An arginine at the end of a helix, with a tryptophan one turn away and a loop bearing leucine and histidine just beyond, marked the site on bacterial acylphosphatase against which a series of antibody Fv variants was compared. Every structure and outcome described here came from a model's prediction, and none from an experiment.

Target sequence: MTHRQIQTHVLVTGRVQGVSYRAATRKMALQLNLRGWVRNLPDGRVEAVFAGVEPSVHAMVAWCQRGPLHAAVSDVATARQPIEAFSGFDIRPTPPAPQDPPDAATE

Starting Fv: VH: QVQLQQWGAGLLKPSETLSLTCAVYGGSISNRIWSWIRQPPGKGLEWIGEIFFFGIADYNPSLKSRVTMSVDTSKNQFSLKVSSVTAADTAVYFCARLGKGSPEPDVWGKGTTVTVSS VL: QSVLTQPPSASGTPGQRVSISCSGSSSNIGRFSVWWYQQLPGTAPKLLIFDNNKRPSGVPDRFSGSKSGTSASLAISGLRSEDEADYYCAAVDISADIYVFGTGTKVTVL

Backbone model:
Amino acid sequence: MTHRQIQTHVLVTGRVQGVSYRAATRKMALQLNLRGWVRNLPDGRVEAVFAGVEPSVHAMVAWCQRGPLHAAVSDVATARQPIEAFSGFDIRPTPPAPQDPPDAATE
Amino acid sequence: QVQLQQWGAGLLKPSETLSLTCAVYGGSISNRIWSWIRQPPGKGLEWIGEIFFFGIADYNPSLKSRVTMSVDTSKNQFSLKVSSVTAADTAVYFCARLGKGSPEPDVWGKGTTVTVSS
Amino acid sequence: QSVLTQPPSASGTPGQRVSISCSGSSSNIGRFSVWWYQQLPGTAPKLLIFDNNKRPSGVPDRFSGSKSGTSASLAISGLRSEDEADYYCAAVDISADIYVFGTGTKVTVL
């Protein structure tokens, strides 16, 4: 079994906010010896990055299909990324919502 | 179709360890979450816990100190142990599979009657 | 050990509609989906309704579910003798971090 390190970006759709999804994600990621982060998005999704040995990242992605007991996940989208250095697994702040473009009021 | 067969000792004395096994047929234990639920005689259902196919479990806090679950992927089986049993542990014990992407158990074993003598 | 309350019994004659209430709290039904099981005597529970009001394949449309506030309801329209069973609601509970089941309702067909 190789110890190949990978990094995967994940977007989780469903009833996934307000259900302790981020806290549960951090707990499971640490149990699987993964690094990275998780956050809520303004559009109601949960976004995460998982870095570590390939079997553990795959297990983590499989976990995301269910999440914590009280989540209802409808989709998990993944994309491979270049490996980054992370010191642990963090819960990050929700980024600002996208804003409409400013009015073209200038003459 | 996925089917669950379960077995284990049905008669125990107080302080013994309950041990049950559930085998998965017609499907794989991998990529799913597996659960044990019990039903005392004439009463409702109680969730004991769940275990992911990769061996990490979450347990009902009221039972957590006495419960251990495990998965054996090579045998396509998962197991429950409940230590230090008392008459309060007398119940029918069901193994179950959780629904994909959802919390509800969707496939159930037929149950194993466990009696703890006085 | 259940935190969801159901009436202990309900009854009707063939063809009638029977409703079963399930009363919870803001930590379970008030926040999360409800599902329902049918349990025929001597058998394991069978999933009847999930995600509040959805039926698995093979469950007749005379079974319906609804949810309002911290309560849920299962309705059986066109009651048949084979519907005589115990019915349990279920949900997850965030404060206790467990699955919770209802106290159960025995449906009798008169």

Numbering is sequential along each chain. Binder residues carry the prefix VH or VL, and unprefixed residues, such as that arginine, R66, belong to the target. Each step made one substitution in the working design, the best variant up to that point.

Step 1 made the substitution VL I94L in CDR-L3, where the isoleucine lay against H70 in the target's loop. The change was predicted to be harmless but brought no gain, and it was not kept. Leucine met the same histidine, which suggested that either branching pattern could supply this contact.

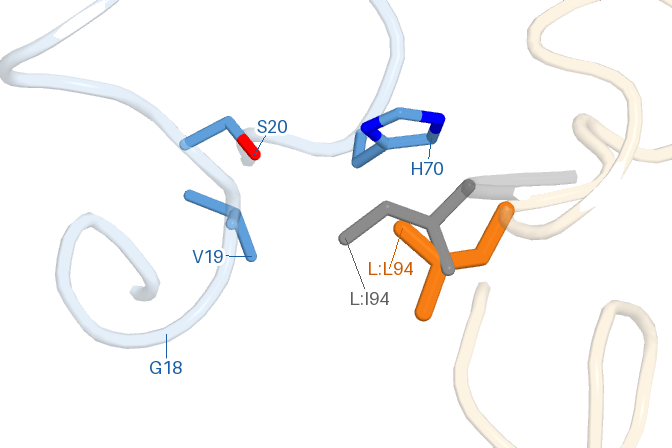
VL I94L is shown near G18, V19, S20 and H70, with the old side chain in gray, the new one in orange and target residues in blue. These views use one predicted model apiece and draw its polar contacts as dashes; some don't hold up in repeat predictions, and the text doesn't count them.

In step 2, VH F52L replaced a CDR-H2 phenylalanine that rested on the helical residues M28 and W63. Computed binding went down sharply, so phenylalanine stayed. The variant could not be placed on the target with confidence, leaving no new contacts to interpret. A broad aromatic face may have suited the methionine and tryptophan in a way the smaller leucine could not.

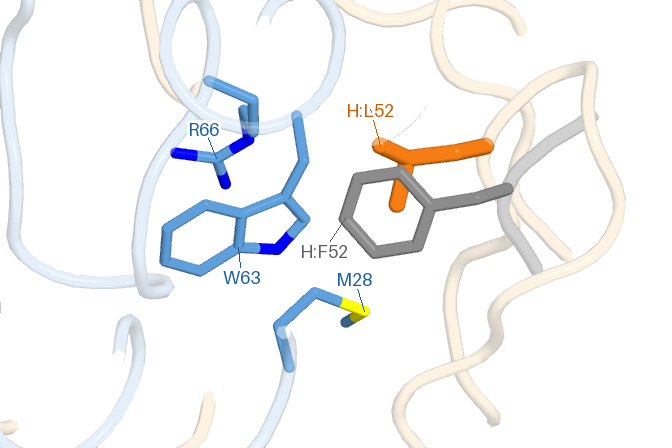
VH F52L is shown with target residues M28, W63 and R66.

Step 3, VH F54V, shrank another CDR-H2 phenylalanine, this one touching M28, L32, A59 and W63. The variant was a better predicted binder and became the working design. Valine retained only L32. Nearby, VH N31 took over from VH F53 against A62, and VH I56 lost contact with L32. The smaller residue may have let the loops settle differently on the helices, although the contacts alone did not explain the gain.

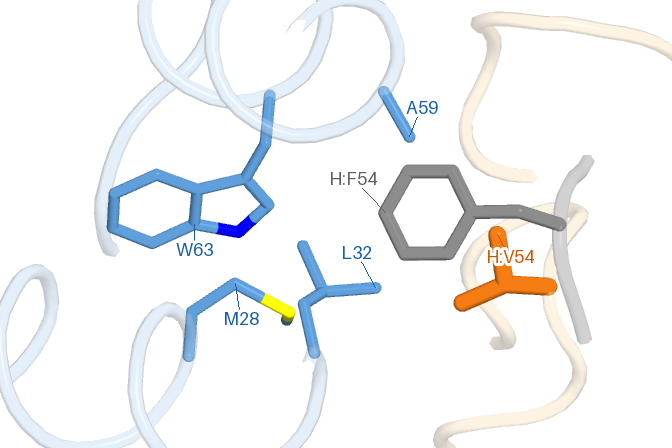
VH F54V is shown with target residues M28, L32, A59 and W63.

The CDR-L3 isoleucine changed in step 4, VL I98A, only grazed L69. Computed binding stayed about level, and the working design was left as it was. Alanine grazed the same leucine, so the larger side chain apparently added little in this setting.

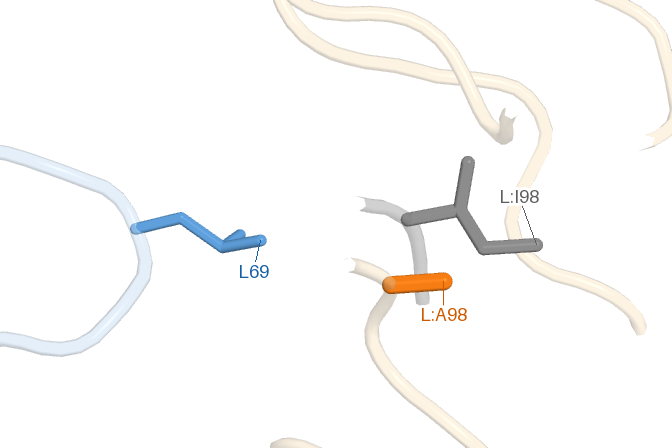
VL I98A is shown beside the target's L69.

Step 5 introduced VH F53M in CDR-H2, where the phenylalanine now leaned on A59. This was predicted to be severely damaging and was discarded. No reliable bound arrangement emerged. Methionine is hydrophobic too, so the ring's rigidity or shape may have been what mattered, perhaps in supporting the loop.

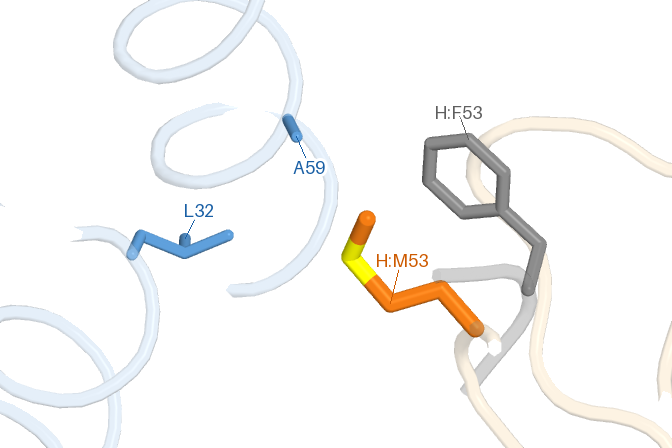
VH F53M is shown with target residues L32 and A59.

Step 6 applied VL I94L to the design carrying VH V54, in which the isoleucine still lay against H70. The substitution was again predicted to be tolerated without benefit, and isoleucine was retained. Leucine preserved the histidine contact, as it had before.

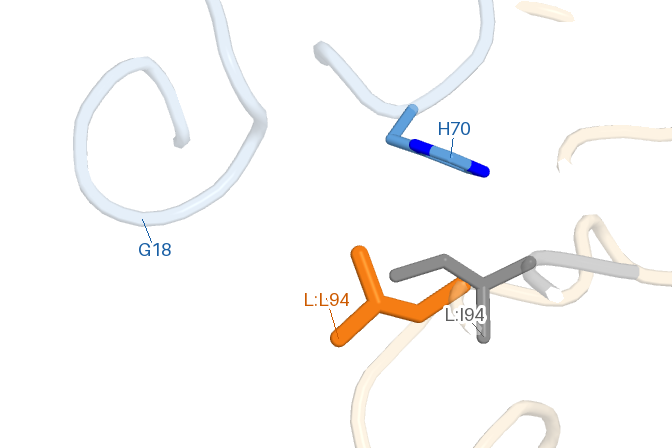
VL I94L is shown near the target's G18 and H70.

In step 7, VH G101D put an acidic side chain on a CDR-H3 glycine whose backbone was hydrogen-bonded to the backbone of V73. The substitution was expected to hurt and was dropped. The hydrogen bond disappeared, and aspartate made only glancing contact with Q65, R66 and V73. Glycine's small size or conformational freedom probably allowed the two backbones to meet.

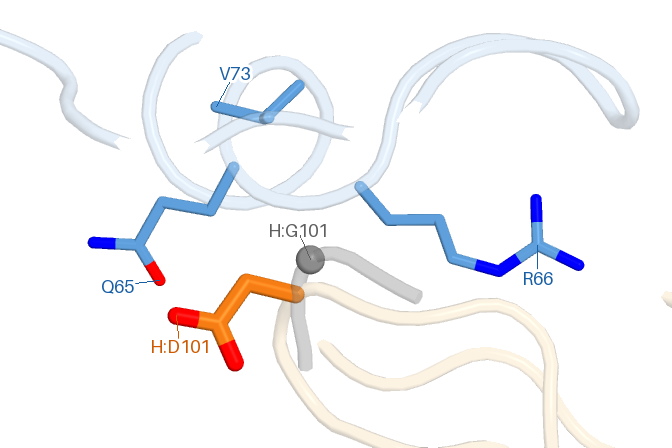
VH G101D is shown with target residues Q65, R66 and V73.

Step 8 revisited VH F52L, now with valine two positions along and the phenylalanine still seated on M28 and W63. The result was a far poorer predicted binder, which was set aside. Once more its placement on the target was uncertain. The apparent need for this ring held with either phenylalanine or valine at VH position 54.

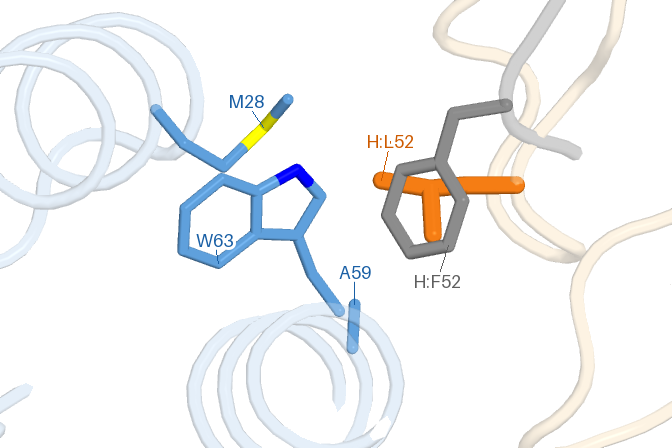
VH F52L is shown with target residues M28, A59 and W63.

Step 9, VH G99W, placed tryptophan at a CDR-H3 glycine that had only brushed R66. Computed binding hardly moved, and glycine stayed. The tryptophan found no stable partner on the target. Elsewhere, VH P103 met L69 and VL R31 gained a backbone hydrogen bond with R15, while VH G101 lost its bond to V73 and VL Y99 lost both its hydrogen bond to R66 and its contact with L69. These gains and losses may have roughly cancelled.

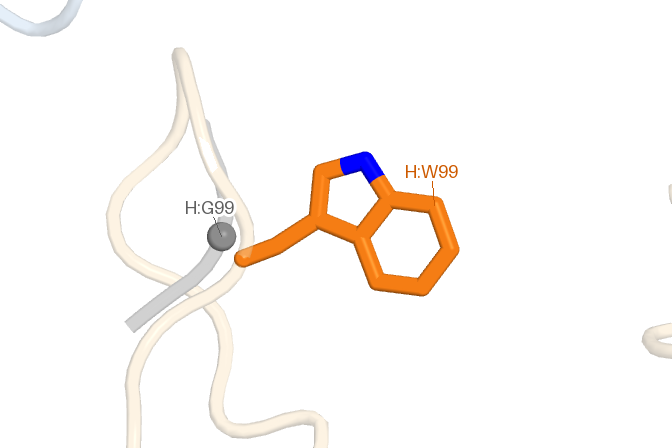
VH G99W is shown with no target residue close enough to be drawn.

Step 10 brought VH I33F to CDR-H1, where the isoleucine sat against R66. Computed binding went up substantially, and the substitution joined the working design. Phenylalanine kept the contact with R66 and also reached W63. An aromatic ring can lie against both an indole and an arginine's flat, charged end, so bridging these helical neighbours was a likely source of the gain.

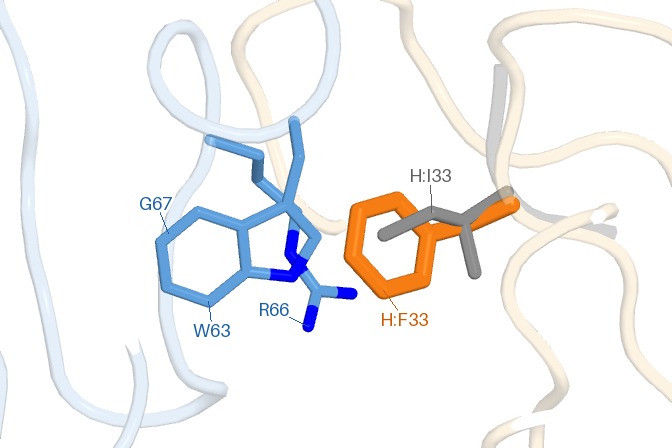
VH I33F is shown with target residues W63, R66 and G67.

In step 11, VH L98R exchanged a CDR-H3 leucine in faint contact with R66 for arginine. It was predicted to be very harmful and was not adopted. The new arginine hydrogen-bonded to the backbones of G67 and P68 and lay against L69, but the salt bridge between VH E50 and R66 was lost, and VH R32 came close to the like-charged R66. The less favorable charge environment around the target's arginine probably outweighed the added bonds.

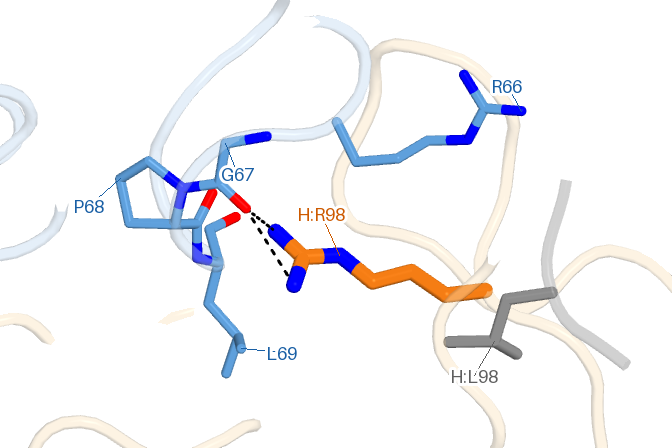
VH L98R is shown with target residues R66, G67, P68 and L69.

Step 12 tested VL I98T, putting a small polar residue in place of the isoleucine that skimmed L69. Predicted binding was about the same, so the working design did not change. Threonine lightly touched L69 and H70. VH L98 closed in on R66, and VH K100 and VH S102 gained backbone hydrogen bonds with it, while VL V92 lost L69. The rearrangement seemed to offer no net advantage.

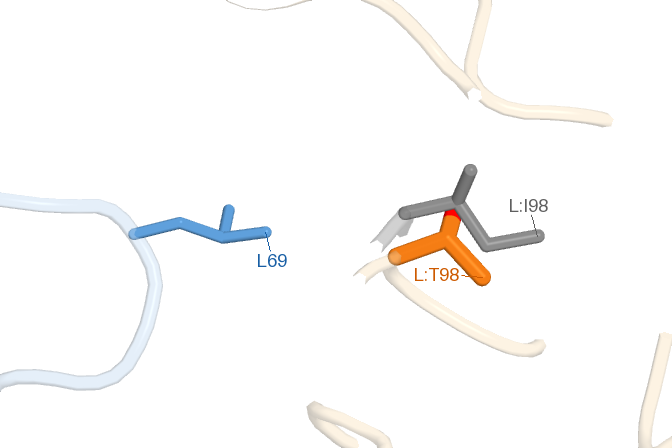
VL I98T is shown beside the target's L69.

Step 13, VL V92F, enlarged a CDR-L3 valine that contacted L69 and H70. Computed binding went down, and valine was retained. Phenylalanine touched the same pair, while VH D58 reached L69, VH L98 met R66 and VH S102 formed a backbone hydrogen bond with R66. These additions did not account for the decline, though the ring may have been too bulky to fit comfortably against the loop.

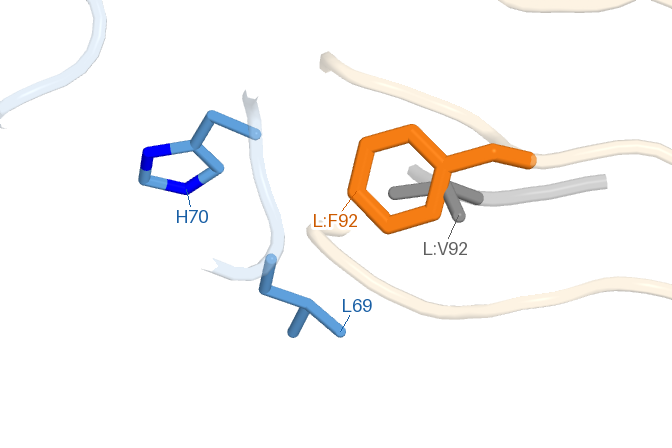
VL V92F is shown with target residues L69 and H70.

In step 14, VH F33M swapped the ring spanning W63 and R66 for a flexible side chain. This gave a poorer predicted binder and was not carried forward. Like the original isoleucine, methionine contacted R66 but missed W63. Other contacts appeared, namely a salt bridge from VH D58 to K27, packing of VH K100 against Q65 and a hydrogen bond from VL R31 to the G18 backbone, but they apparently could not make up for the ring.

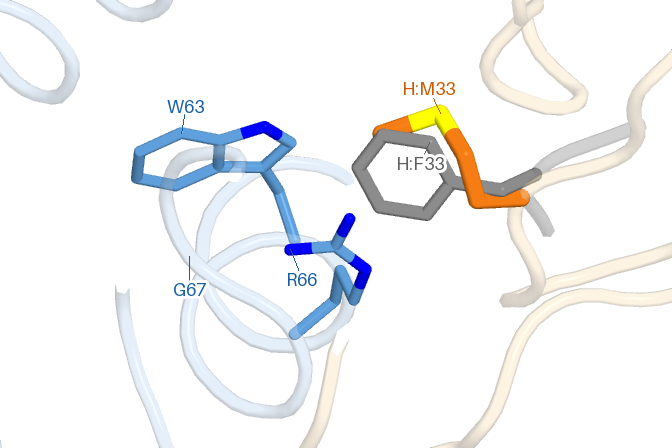
VH F33M is shown with target residues W63, R66 and G67.

Step 15, VH E50D, shortened the CDR-H2 glutamate that formed the salt bridge with R66. The substitution was predicted to be damaging, and glutamate stayed. Aspartate scarcely reached the arginine, although VH L98 gained packing and VH P103 a backbone hydrogen bond there. With the charge unchanged, glutamate's extra methylene was probably needed to bring the carboxylate within range.

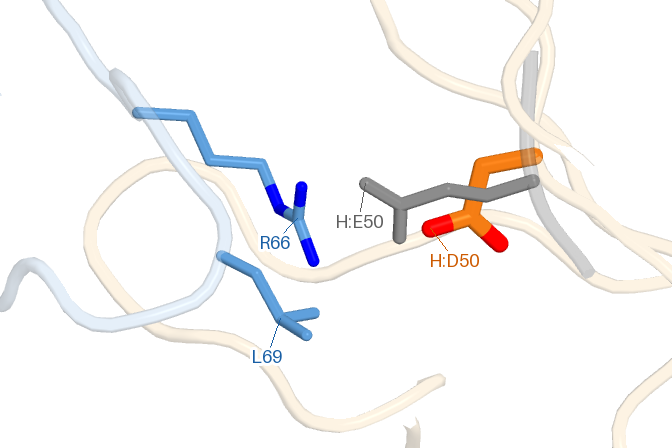
VH E50D is shown with target residues R66 and L69.

Step 16 made VH S102G at a CDR-H3 serine in marginal contact with R66. It was predicted to be helpful and entered the working design. Glycine's contact was just as marginal, so the interface gave no direct explanation. Greater backbone freedom in the loop was one possibility.

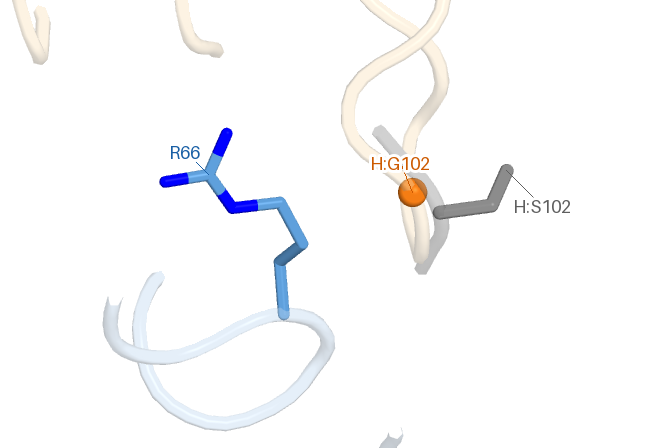
VH S102G is shown beside the target's R66.

In step 17, VH F33Q put a polar amide where phenylalanine lay across W63 and R66. Computed binding fell steeply, and phenylalanine was kept. Glutamine held on to R66 alone, and in CDR-H2, VH V54 lost a contact it had by then made with M28, while VH I56 lost one with K27. As with isoleucine and methionine, missing W63 was a likely cost, here perhaps compounded by looser packing nearby.

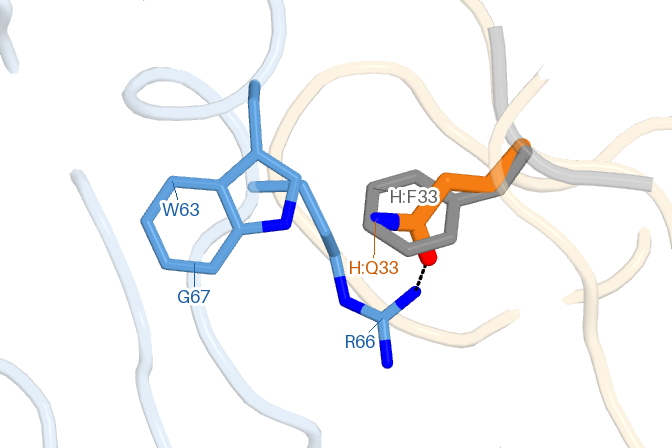
VH F33Q is shown with target residues W63, R66 and G67.

Step 18 returned to VL I98A, with VH F33 and VH G102 now present and the isoleucine still just brushing L69. The substitution was predicted to be advantageous and was adopted. Alanine also only brushed L69, leaving the gain unexplained by contacts. Since the same substitution had made little difference in step 4, its effect may have depended on the rest of the design.

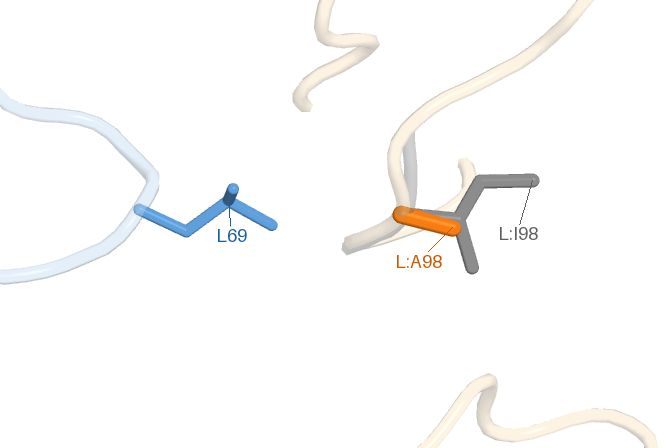
VL I98A is shown with the target's L69.

The best design overall carried VH I33F, VH F54V, VH S102G and VL I98A. It was a far better predicted binder than the starting Fv, and its interface was modelled with confidence.

Final Fv: VH: QVQLQQWGAGLLKPSETLSLTCAVYGGSISNRFWSWIRQPPGKGLEWIGEIFFVGIADYNPSLKSRVTMSVDTSKNQFSLKVSSVTAADTAVYFCARLGKGGPEPDVWGKGTTVTVSS VL: QSVLTQPPSASGTPGQRVSISCSGSSSNIGRFSVWWYQQLPGTAPKLLIFDNNKRPSGVPDRFSGSKSGTSASLAISGLRSEDEADYYCAAVDISADAYVFGTGTKVTVL

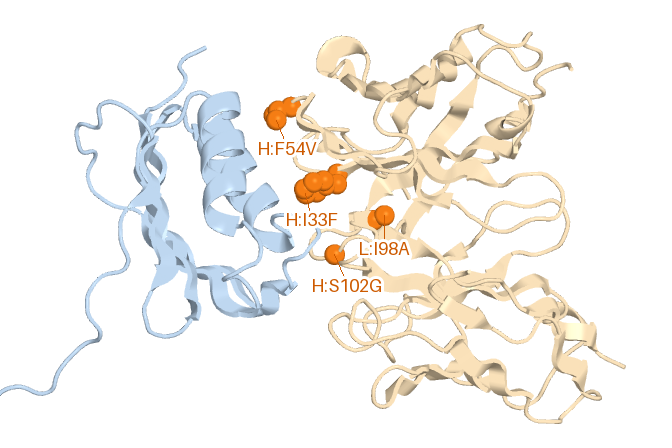
The whole final complex is shown with the target in pale blue, the binder in pale orange and the side chains that differ from the start as orange spheres.

Taken together, the predictions favored a binder built around W63 and R66, with an aromatic ring at VH 33 spanning both, another at VH 52 against M28 and W63, and a glutamate at VH 50 long enough to pair with R66. Along the helices, they preferred phenylalanine to methionine at VH 53, facing A59, but the smaller valine at VH 54, which ended up against M28, Q31 and L32. VH N31 and VH I56 flanked this patch and were never varied. At the L69 and H70 loop, they favored a compact valine at VL 92, accepted isoleucine or leucine at VL 94, and preferred alanine at VL 98 only in the latest background. In CDR-H3, glycine was favored at VH 101 and VH 102.

The changes to avoid, by these predictions, were removing the rings at VH 33, VH 52 or VH 53, shortening the acid at VH 50, placing a positive charge near R66 at VH 98, putting aspartate at VH 101, and adding a bulky ring at VL 92. Extra contacts alone were a poor guide to computed binding, since several variants gained them and fared no better, or worse.